# Side-chain swaps in a minibinder against a cupin barrel protein

The target is Cupin 2, conserved barrel domain protein.

Target sequence: MEREEFTQILAREGFKEVVTVTREPDGFLDAHTHPFEAKALILRGELQIKTGSAEQTYQAGQVFHLFADEPHSETYGPEGVAYLVGRK

Starting binder sequence: QRRRRVRLSRRERRELRRLIRTLFRNNPRARRQMLRPLDRGGIFSNRDALQDYFEDILVYANLMERRGASPEFRRTAARLRRIFRRRFPGQ

Modelled complex:
Amino acid sequence: MEREEFTQILAREGFKEVVTVTREPDGFLDAHTHPFEAKALILRGELQIKTGSAEQTYQAGQVFHLFADEPHSETYGPEGVAYLVGRK
Amino acid sequence: QRRRRVRLSRRERRELRRLIRTLFRNNPRARRQMLRPLDRGGIFSNRDALQDYFEDILVYANLMERRGASPEFRRTAARLRRIFRRRFPGQ
Repeated sequence: MEREEFTQILAREGFKEVVTVTREPDGFLDAHTHPFEAKALILRGELQIKTGSAEQTYQAGQVFHLFADEPHSETYGPEGVAYLVGRK
Repeated sequence: QRRRRVRLSRRERRELRRLIRTLFRNNPRARRQMLRPLDRGGIFSNRDALQDYFEDILVYANLMERRGASPEFRRTAARLRRIFRRRFPGQ
């Protein structure tokens, strides 16, 4: 998915807080939650997200979606990850 | 990366507690959630975890400002942003 198309999706779905996030090479976040919903487009690098028993890896051009209060953990690839995220 | 734990200073923890109490005045559940890491010593497993913690608070502050916020809230959010920029100058 292209960045411009994704930005239009964020606007249509009411994700008003939009920023770029960068994470460290080979970094990680242990299981946690956020009090907001997030939808993000991977811009470069790699992100793996584990929710419950499910696990998915995201590369540039792919989108992830996390609901508010959804438990998840994150690991980043050897080049880290950068993503454009909307939150609501 | 577990060897790269990060810690907020006592001064930073004291200031953040004060800012969080103001920003989350009307949301006691979220306030308790944001205060808990500080009450546990302000130790985060890595730099990304500390950044993520700040981002949760900043998202809340930004959303409240879009809905209309008091001058006190806006001043408090500005102080939080200064602390964040100091800790994460490339963000």

Every structure and outcome here is a computed view of the interface, not a laboratory measurement.

## Helix 2 and the approach to helix 3

The first design makes the swap A30G in binder helix 2, where Ala30 has no lasting contact with the target. A30G is predicted to improve affinity. Gly30 makes no lasting contact either, so the contacts do not explain the gain. This design becomes the reference, the best so far, on which further swaps are made and judged until another surpasses it.

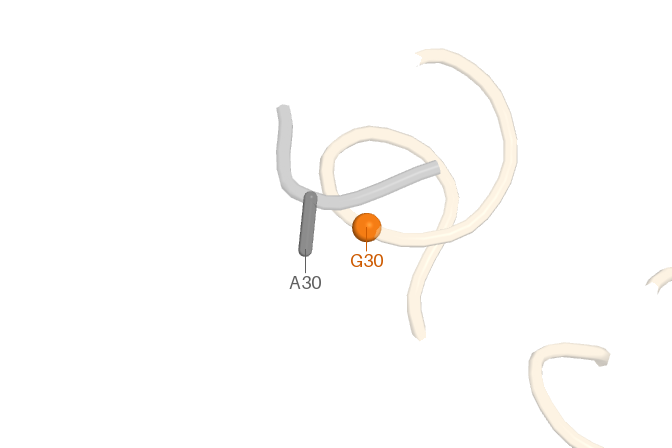
A30G, with the old side chain gray and the new one orange; target residues, otherwise blue, are too distant to be drawn. Here and below, any dashes link polar atoms that lie close in one sampled model; only those that persist from model to model count as bonds in the text.

R47D/D52E alters binder helix 3. Arg47 grazes target Glu24, while Asp52 forms a salt bridge with target Arg23, rests against Leu29 and hydrogen-bonds to His34. The pair is likely a setback for predicted binding. Asp47 has no stable partner, and Glu52 keeps only the salt bridge. The binder shifts, reaching target Thr33, Pro35 and Asp69 but losing a hydrogen bond to the Phe28 backbone. This design cannot separate the effects of the two swaps.

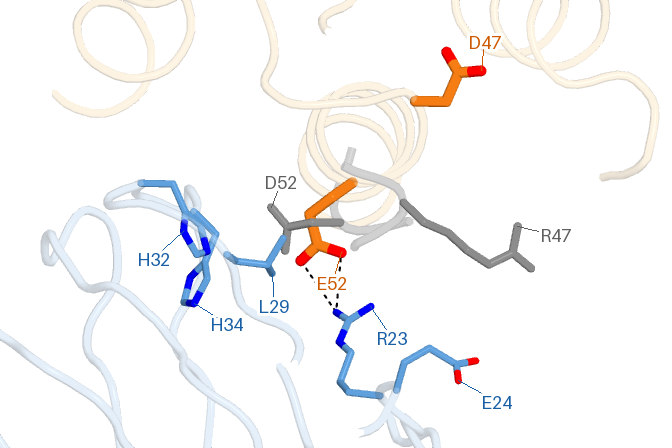
R47D/D52E with target Arg23, Glu24, Leu29, His32 and His34.

R47E reverses the charge of the same binder arginine at the edge of target Glu24. Its modelled effect on binding is strongly unfavorable. Glu47 holds no contact, although binder Arg2 now lies against Glu24. Repulsion from that target glutamate could explain why both designs with an acid at position 47 fall behind.

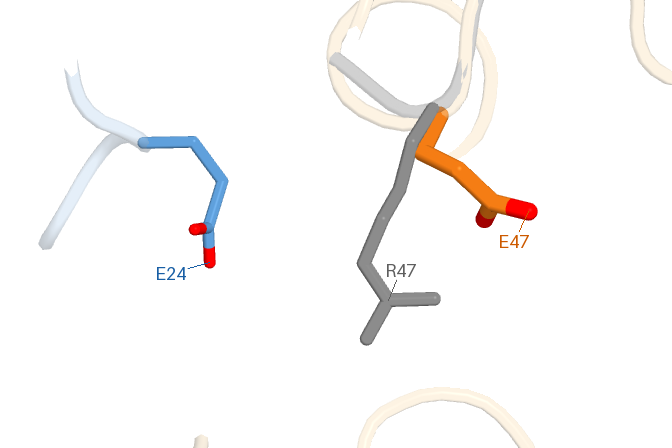
R47E beside target Glu24.

N46Y/D52E replaces binder Asn46, a loop residue hydrogen-bonded to the target's Phe28 backbone, and again lengthens Asp52 beside target Arg23, Leu29 and His34. The double substitution greatly reduces predicted affinity. In a shifted pose, Tyr46 leans on target Phe28 and bonds to the backbones of Phe28 and Leu29. Glu52 retains Arg23 and Leu29, loses His34 and approaches target Glu74. Like-charge repulsion or the bulk of the tyrosine may outweigh the added contacts.

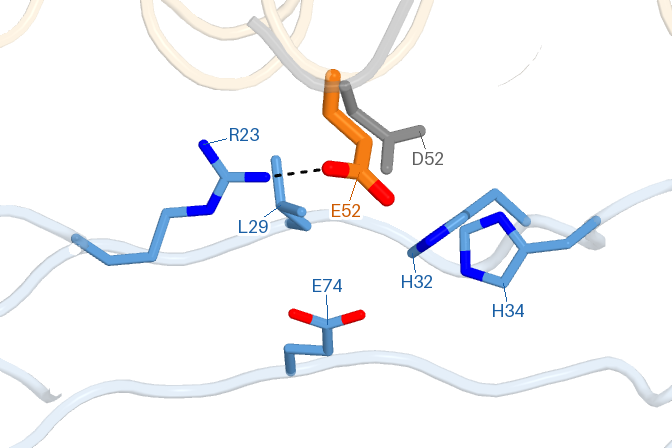
The D52E swap of N46Y/D52E, with target Arg23, Leu29, His32, His34 and Glu74.

## Helix 3 and the chain ends

In V59Q/Q91L, binder Val59 starts out against target Phe36 and Arg87, and the terminal Gln91 hydrogen-bonds to target Thr22. With these swaps introduced, we expect much looser binding. The binder can no longer be placed reliably. A polar amide may suit the Phe36 surface poorly, and a leucine side chain cannot hydrogen-bond, so either swap could be responsible.

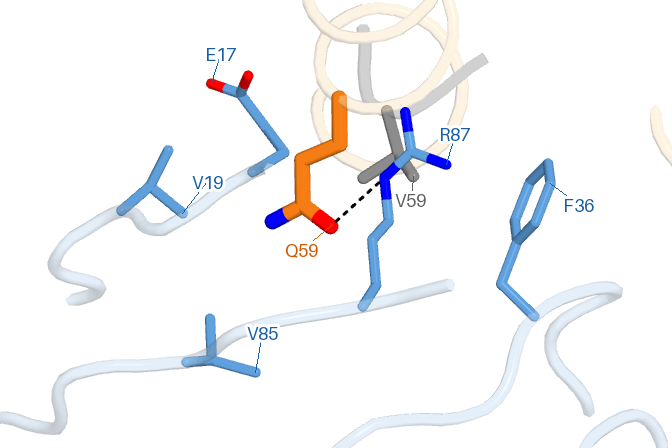
V59Q with target Glu17, Val19, Phe36, Val85 and Arg87.

R66E changes binder Arg66, which lies along target Lys16 and hydrogen-bonds to its backbone. The swap leaves predicted affinity about as it is and is not kept. Glu66 only brushes Lys16, suggesting that the arginine's contacts contribute little.

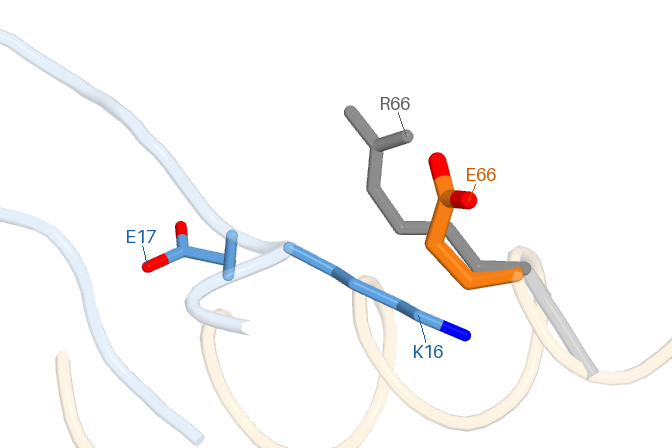
R66E near target Lys16 and Glu17.

D52N/D56F removes two binder acids: Asp52, which meets target Arg23, Leu29 and His34, and Asp56, which hydrogen-bonds to His34 and touches target Phe36. The combination is likely a major setback for modelled binding. No dependable pose emerges. Losing the charge that faces Arg23 may matter, as may crowding by a large ring at position 56.

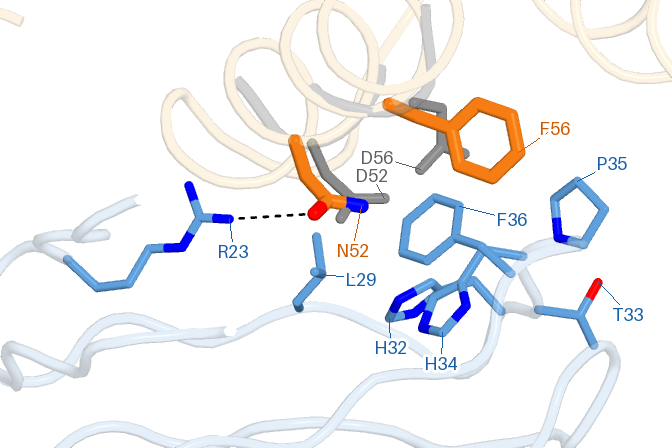
D52N/D56F with target Arg23, Leu29 and the stretch from His32 to Phe36.

E55Q exchanges binder Glu55, which forms salt bridges with target Arg23 and Arg87, for an amide of similar size. The prediction for binding is strongly unfavorable. Gln55 keeps only a hydrogen bond to Arg23, and new contacts from binder Asp48 and Gln51 to that arginine do not compensate. Because the shape hardly changes, the missing charge is the probable cause.

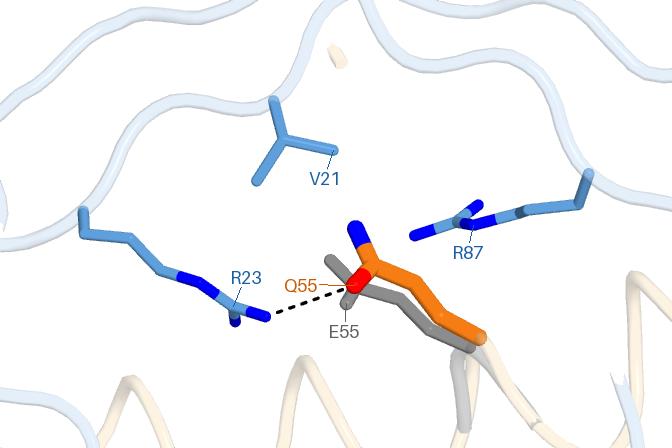
E55Q with target Val21, Arg23 and Arg87.

D56I puts a branched hydrocarbon where binder Asp56 bonds to target His34 and touches Phe36. The substitution reduces computed affinity. Ile56 sits against target His34, Pro35 and Phe36, but this broader packing apparently fails to repay the loss of the acid and its hydrogen bond.

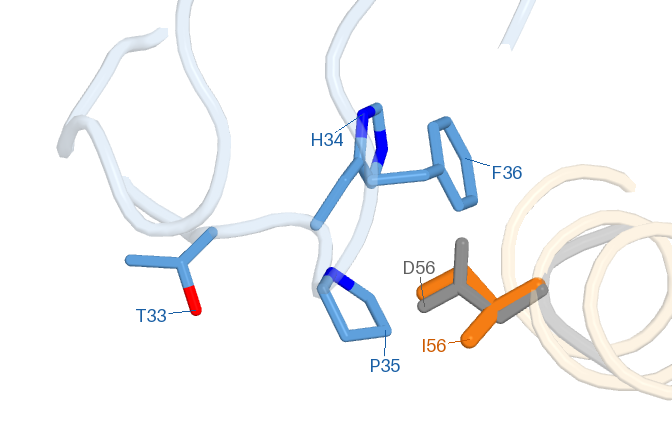
D56I with target Thr33, His34, Pro35 and Phe36.

D52E alone extends binder Asp52, the partner of target Arg23, Leu29 and His34, by one methylene. With this swap we expect roughly steady binding, and the reference stands. Glu52 keeps Arg23 and Leu29 but releases His34, and the binder moves toward target Pro35 and Asp69. This tolerance suggests that the earlier paired losses arise from R47D and N46Y, alone or in combination with Glu52.

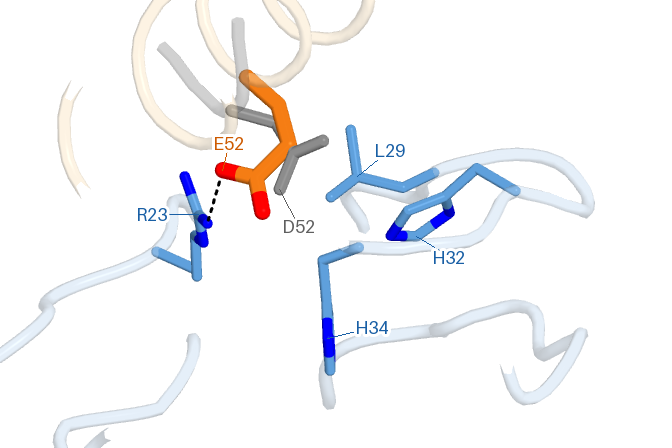
D52E with target Arg23, Leu29, His32 and His34.

N62E/R66E acidifies binder Asn62, which touches and hydrogen-bonds to target Glu17, along with Arg66, the partner of target Lys16. The pair is predicted to weaken affinity severely. The binder's placement becomes uncertain. Since R66E alone is about neutral, repulsion between Glu62 and target Glu17 is plausible, perhaps worsened by the second acid.

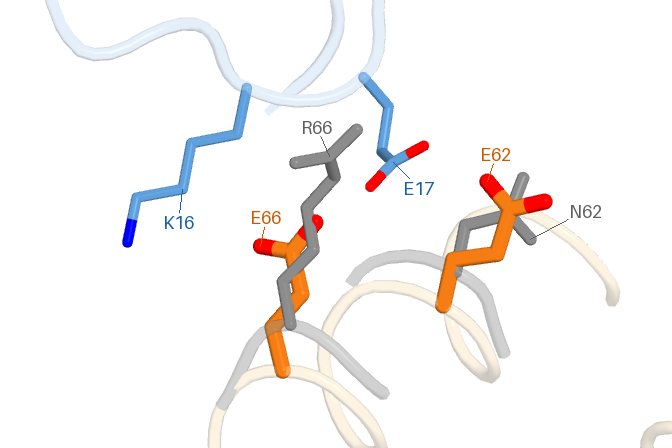
N62E/R66E near target Lys16 and Glu17.

R2K/E55Y changes binder Arg2, in glancing contact with target Phe28, and Glu55, which bridges target Arg23 and Arg87. This is likely a large setback for predicted binding. There is no trustworthy pose to inspect. Tyrosine lacks the charge to pair with the arginines, in line with E55Q, though R2K may contribute.

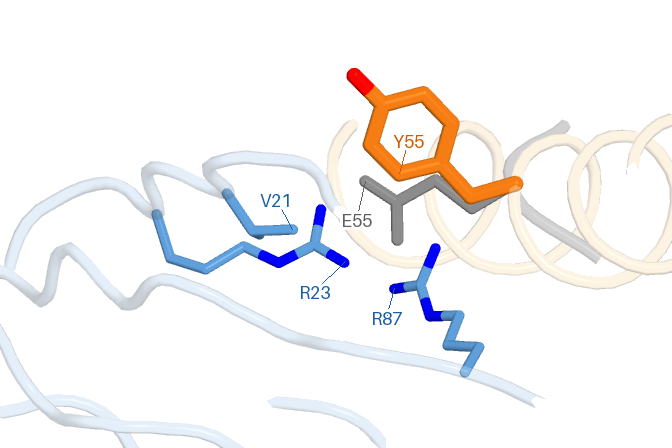
E55Y with target Val21, Arg23 and Arg87.

E55I makes the binder's partner for those same target arginines nonpolar. Its computed effect on binding is highly unfavorable. The binder again has no well-defined position, probably because isoleucine offers the arginines neither charge nor side-chain hydrogen bonds.

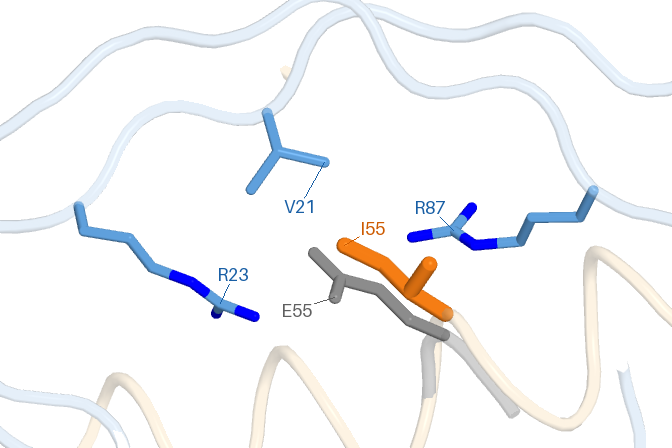
E55I with target Val21, Arg23 and Arg87.

## The N-terminal loop and helices 2 to 4

Q1S shortens binder Gln1, which skims target Phe28 in a reference that still carries only A30G. The substitution lowers predicted affinity. Ser1 has no persistent contact, but so faint a change in contacts hardly explains the result.

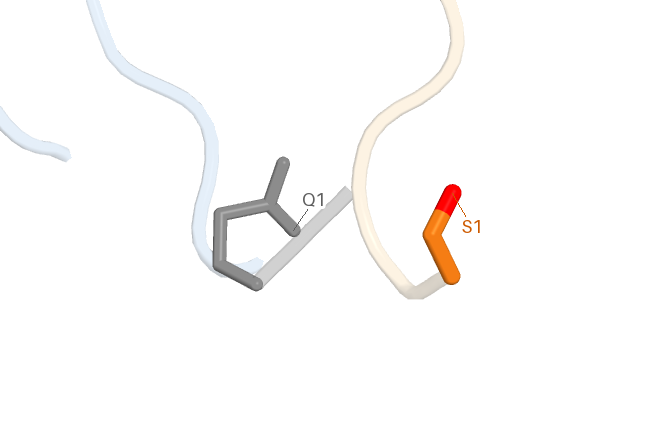
Q1S, with the old binder laid onto the new pose and no target residue near enough to draw.

R3H/R85Q replaces binder arginines in the N-terminal loop and helix 4, neither of which steadily engages the target. On introducing both, we expect tighter binding. His3 hydrogen-bonds to the backbones of target Pro25 and Asp26 and nestles against Asp26 and Gly27, while Gln85 has no partner. The compact histidine ring may fit this target loop better, although neither swap is tested alone. Both join A30G in the reference.

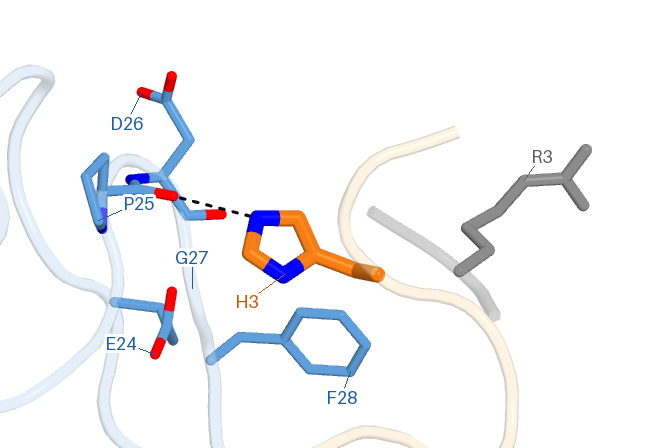
R3H beside target Glu24 through Phe28, with the old binder laid onto the new pose.

E55Q/I83L neutralizes binder Glu55, still paired with target Arg23 and Arg87, and changes Ile83, a helix 4 residue without a regular target contact. The pair weakens modelled affinity. Neither new residue holds the target, and the binder shifts toward target Pro35 and Asp69 while giving up bonds to Glu24. The lost charge at position 55 is again the likely cause.

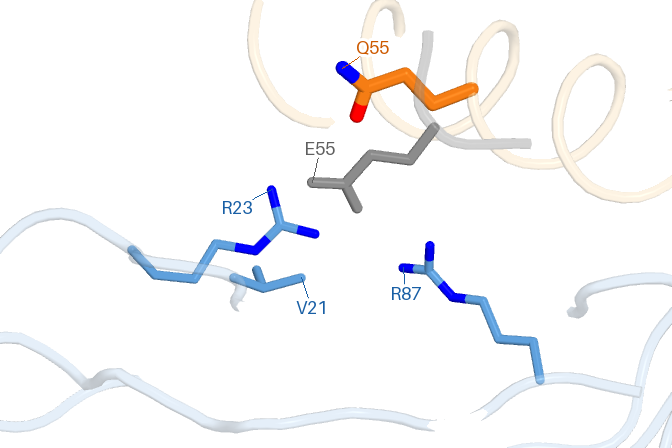
The E55Q swap of E55Q/I83L, with target Val21, Arg23 and Arg87.

Q33N trims binder Gln33 in helix 2, which has no settled contact with the target. It is likely an improvement in predicted binding. Asn33 rests on target Thr33 and hydrogen-bonds to Asp69. The pose shifts, bringing binder Phe24 and Met34 onto target Pro35 and binder Arg29 onto Asp69, at the expense of bonds to target Glu24. Similar shifts accompany neutral and poorer designs, so the gain may come from the shorter amide's own fit. Q33N enters the reference.

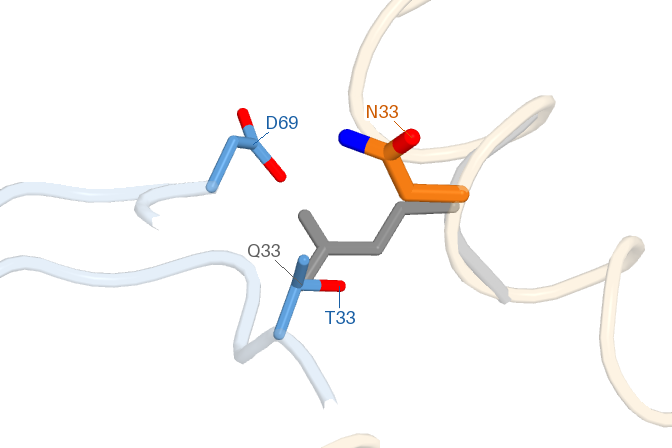
Q33N with target Thr33 and Asp69, the old binder laid onto the new pose.

R2E reverses the charge of binder Arg2, now hydrogen-bonded to the backbone of target Pro25. It has essentially no predicted effect on binding and is not retained. Glu2 loses the bond, while binder Val59 gains contact with target Glu17, so the arginine appears dispensable.

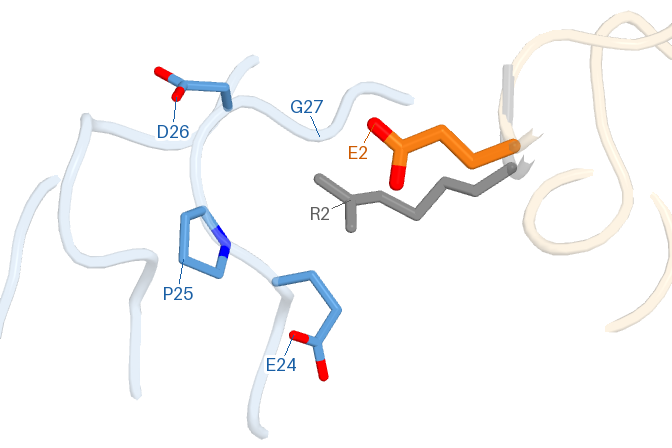
R2E with target Glu24, Pro25, Asp26 and Gly27.

## The interface as a whole

The best design carries R3H/A30G/Q33N/R85Q. It is predicted to bind far better than the starting binder, and its interface is modelled with confidence.

Final binder sequence: QRHRRVRLSRRERRELRRLIRTLFRNNPRGRRNMLRPLDRGGIFSNRDALQDYFEDILVYANLMERRGASPEFRRTAARLRRIFQRRFPGQ

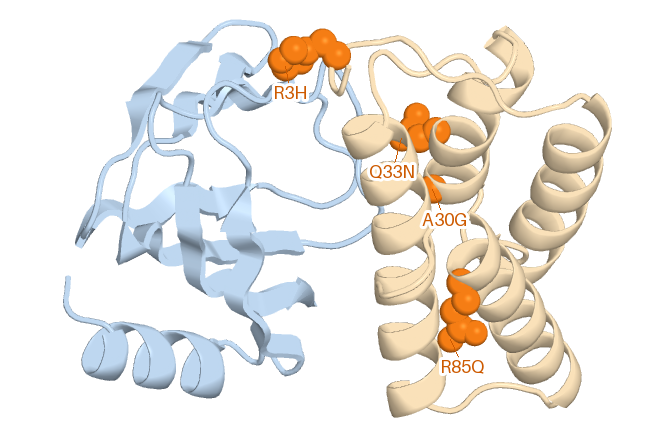
The final complex, with the target pale blue, the binder pale orange and side chains that differ from the start as orange spheres.

The predictions favor a binder whose helix 3 combines acids with a nonpolar patch. Position 52 pairs with target Arg23 as either aspartate or glutamate, and position 56, beside target His34 and Phe36, does better as aspartate than as isoleucine. Glutamate is favored at 55: every design replacing it falls behind, although its salt bridges to target Arg23 and Arg87 are not seen in the final pose. Binder Val59 and Leu63 supply aliphatic packing against target Phe36 and Arg87.

Around this core, hydrophobic binder residues Phe24, Met34 and Tyr60 cover target Pro35, and a short amide at binder position 33 suits target Thr33 and Asp69. Binder His3, Ser45 and Asn46 gather at target Phe28. Glycine at 30 is favored for reasons the contacts do not reveal, and His3 is supported only together with Gln85.

The predictions disfavor an acid at binder position 47 and an uncharged residue at 55. With less certainty, because the swaps come in pairs, they also argue against an acid at 62, a polar residue at 59, loss of charge at 52, and bulky rings at 46 or 56.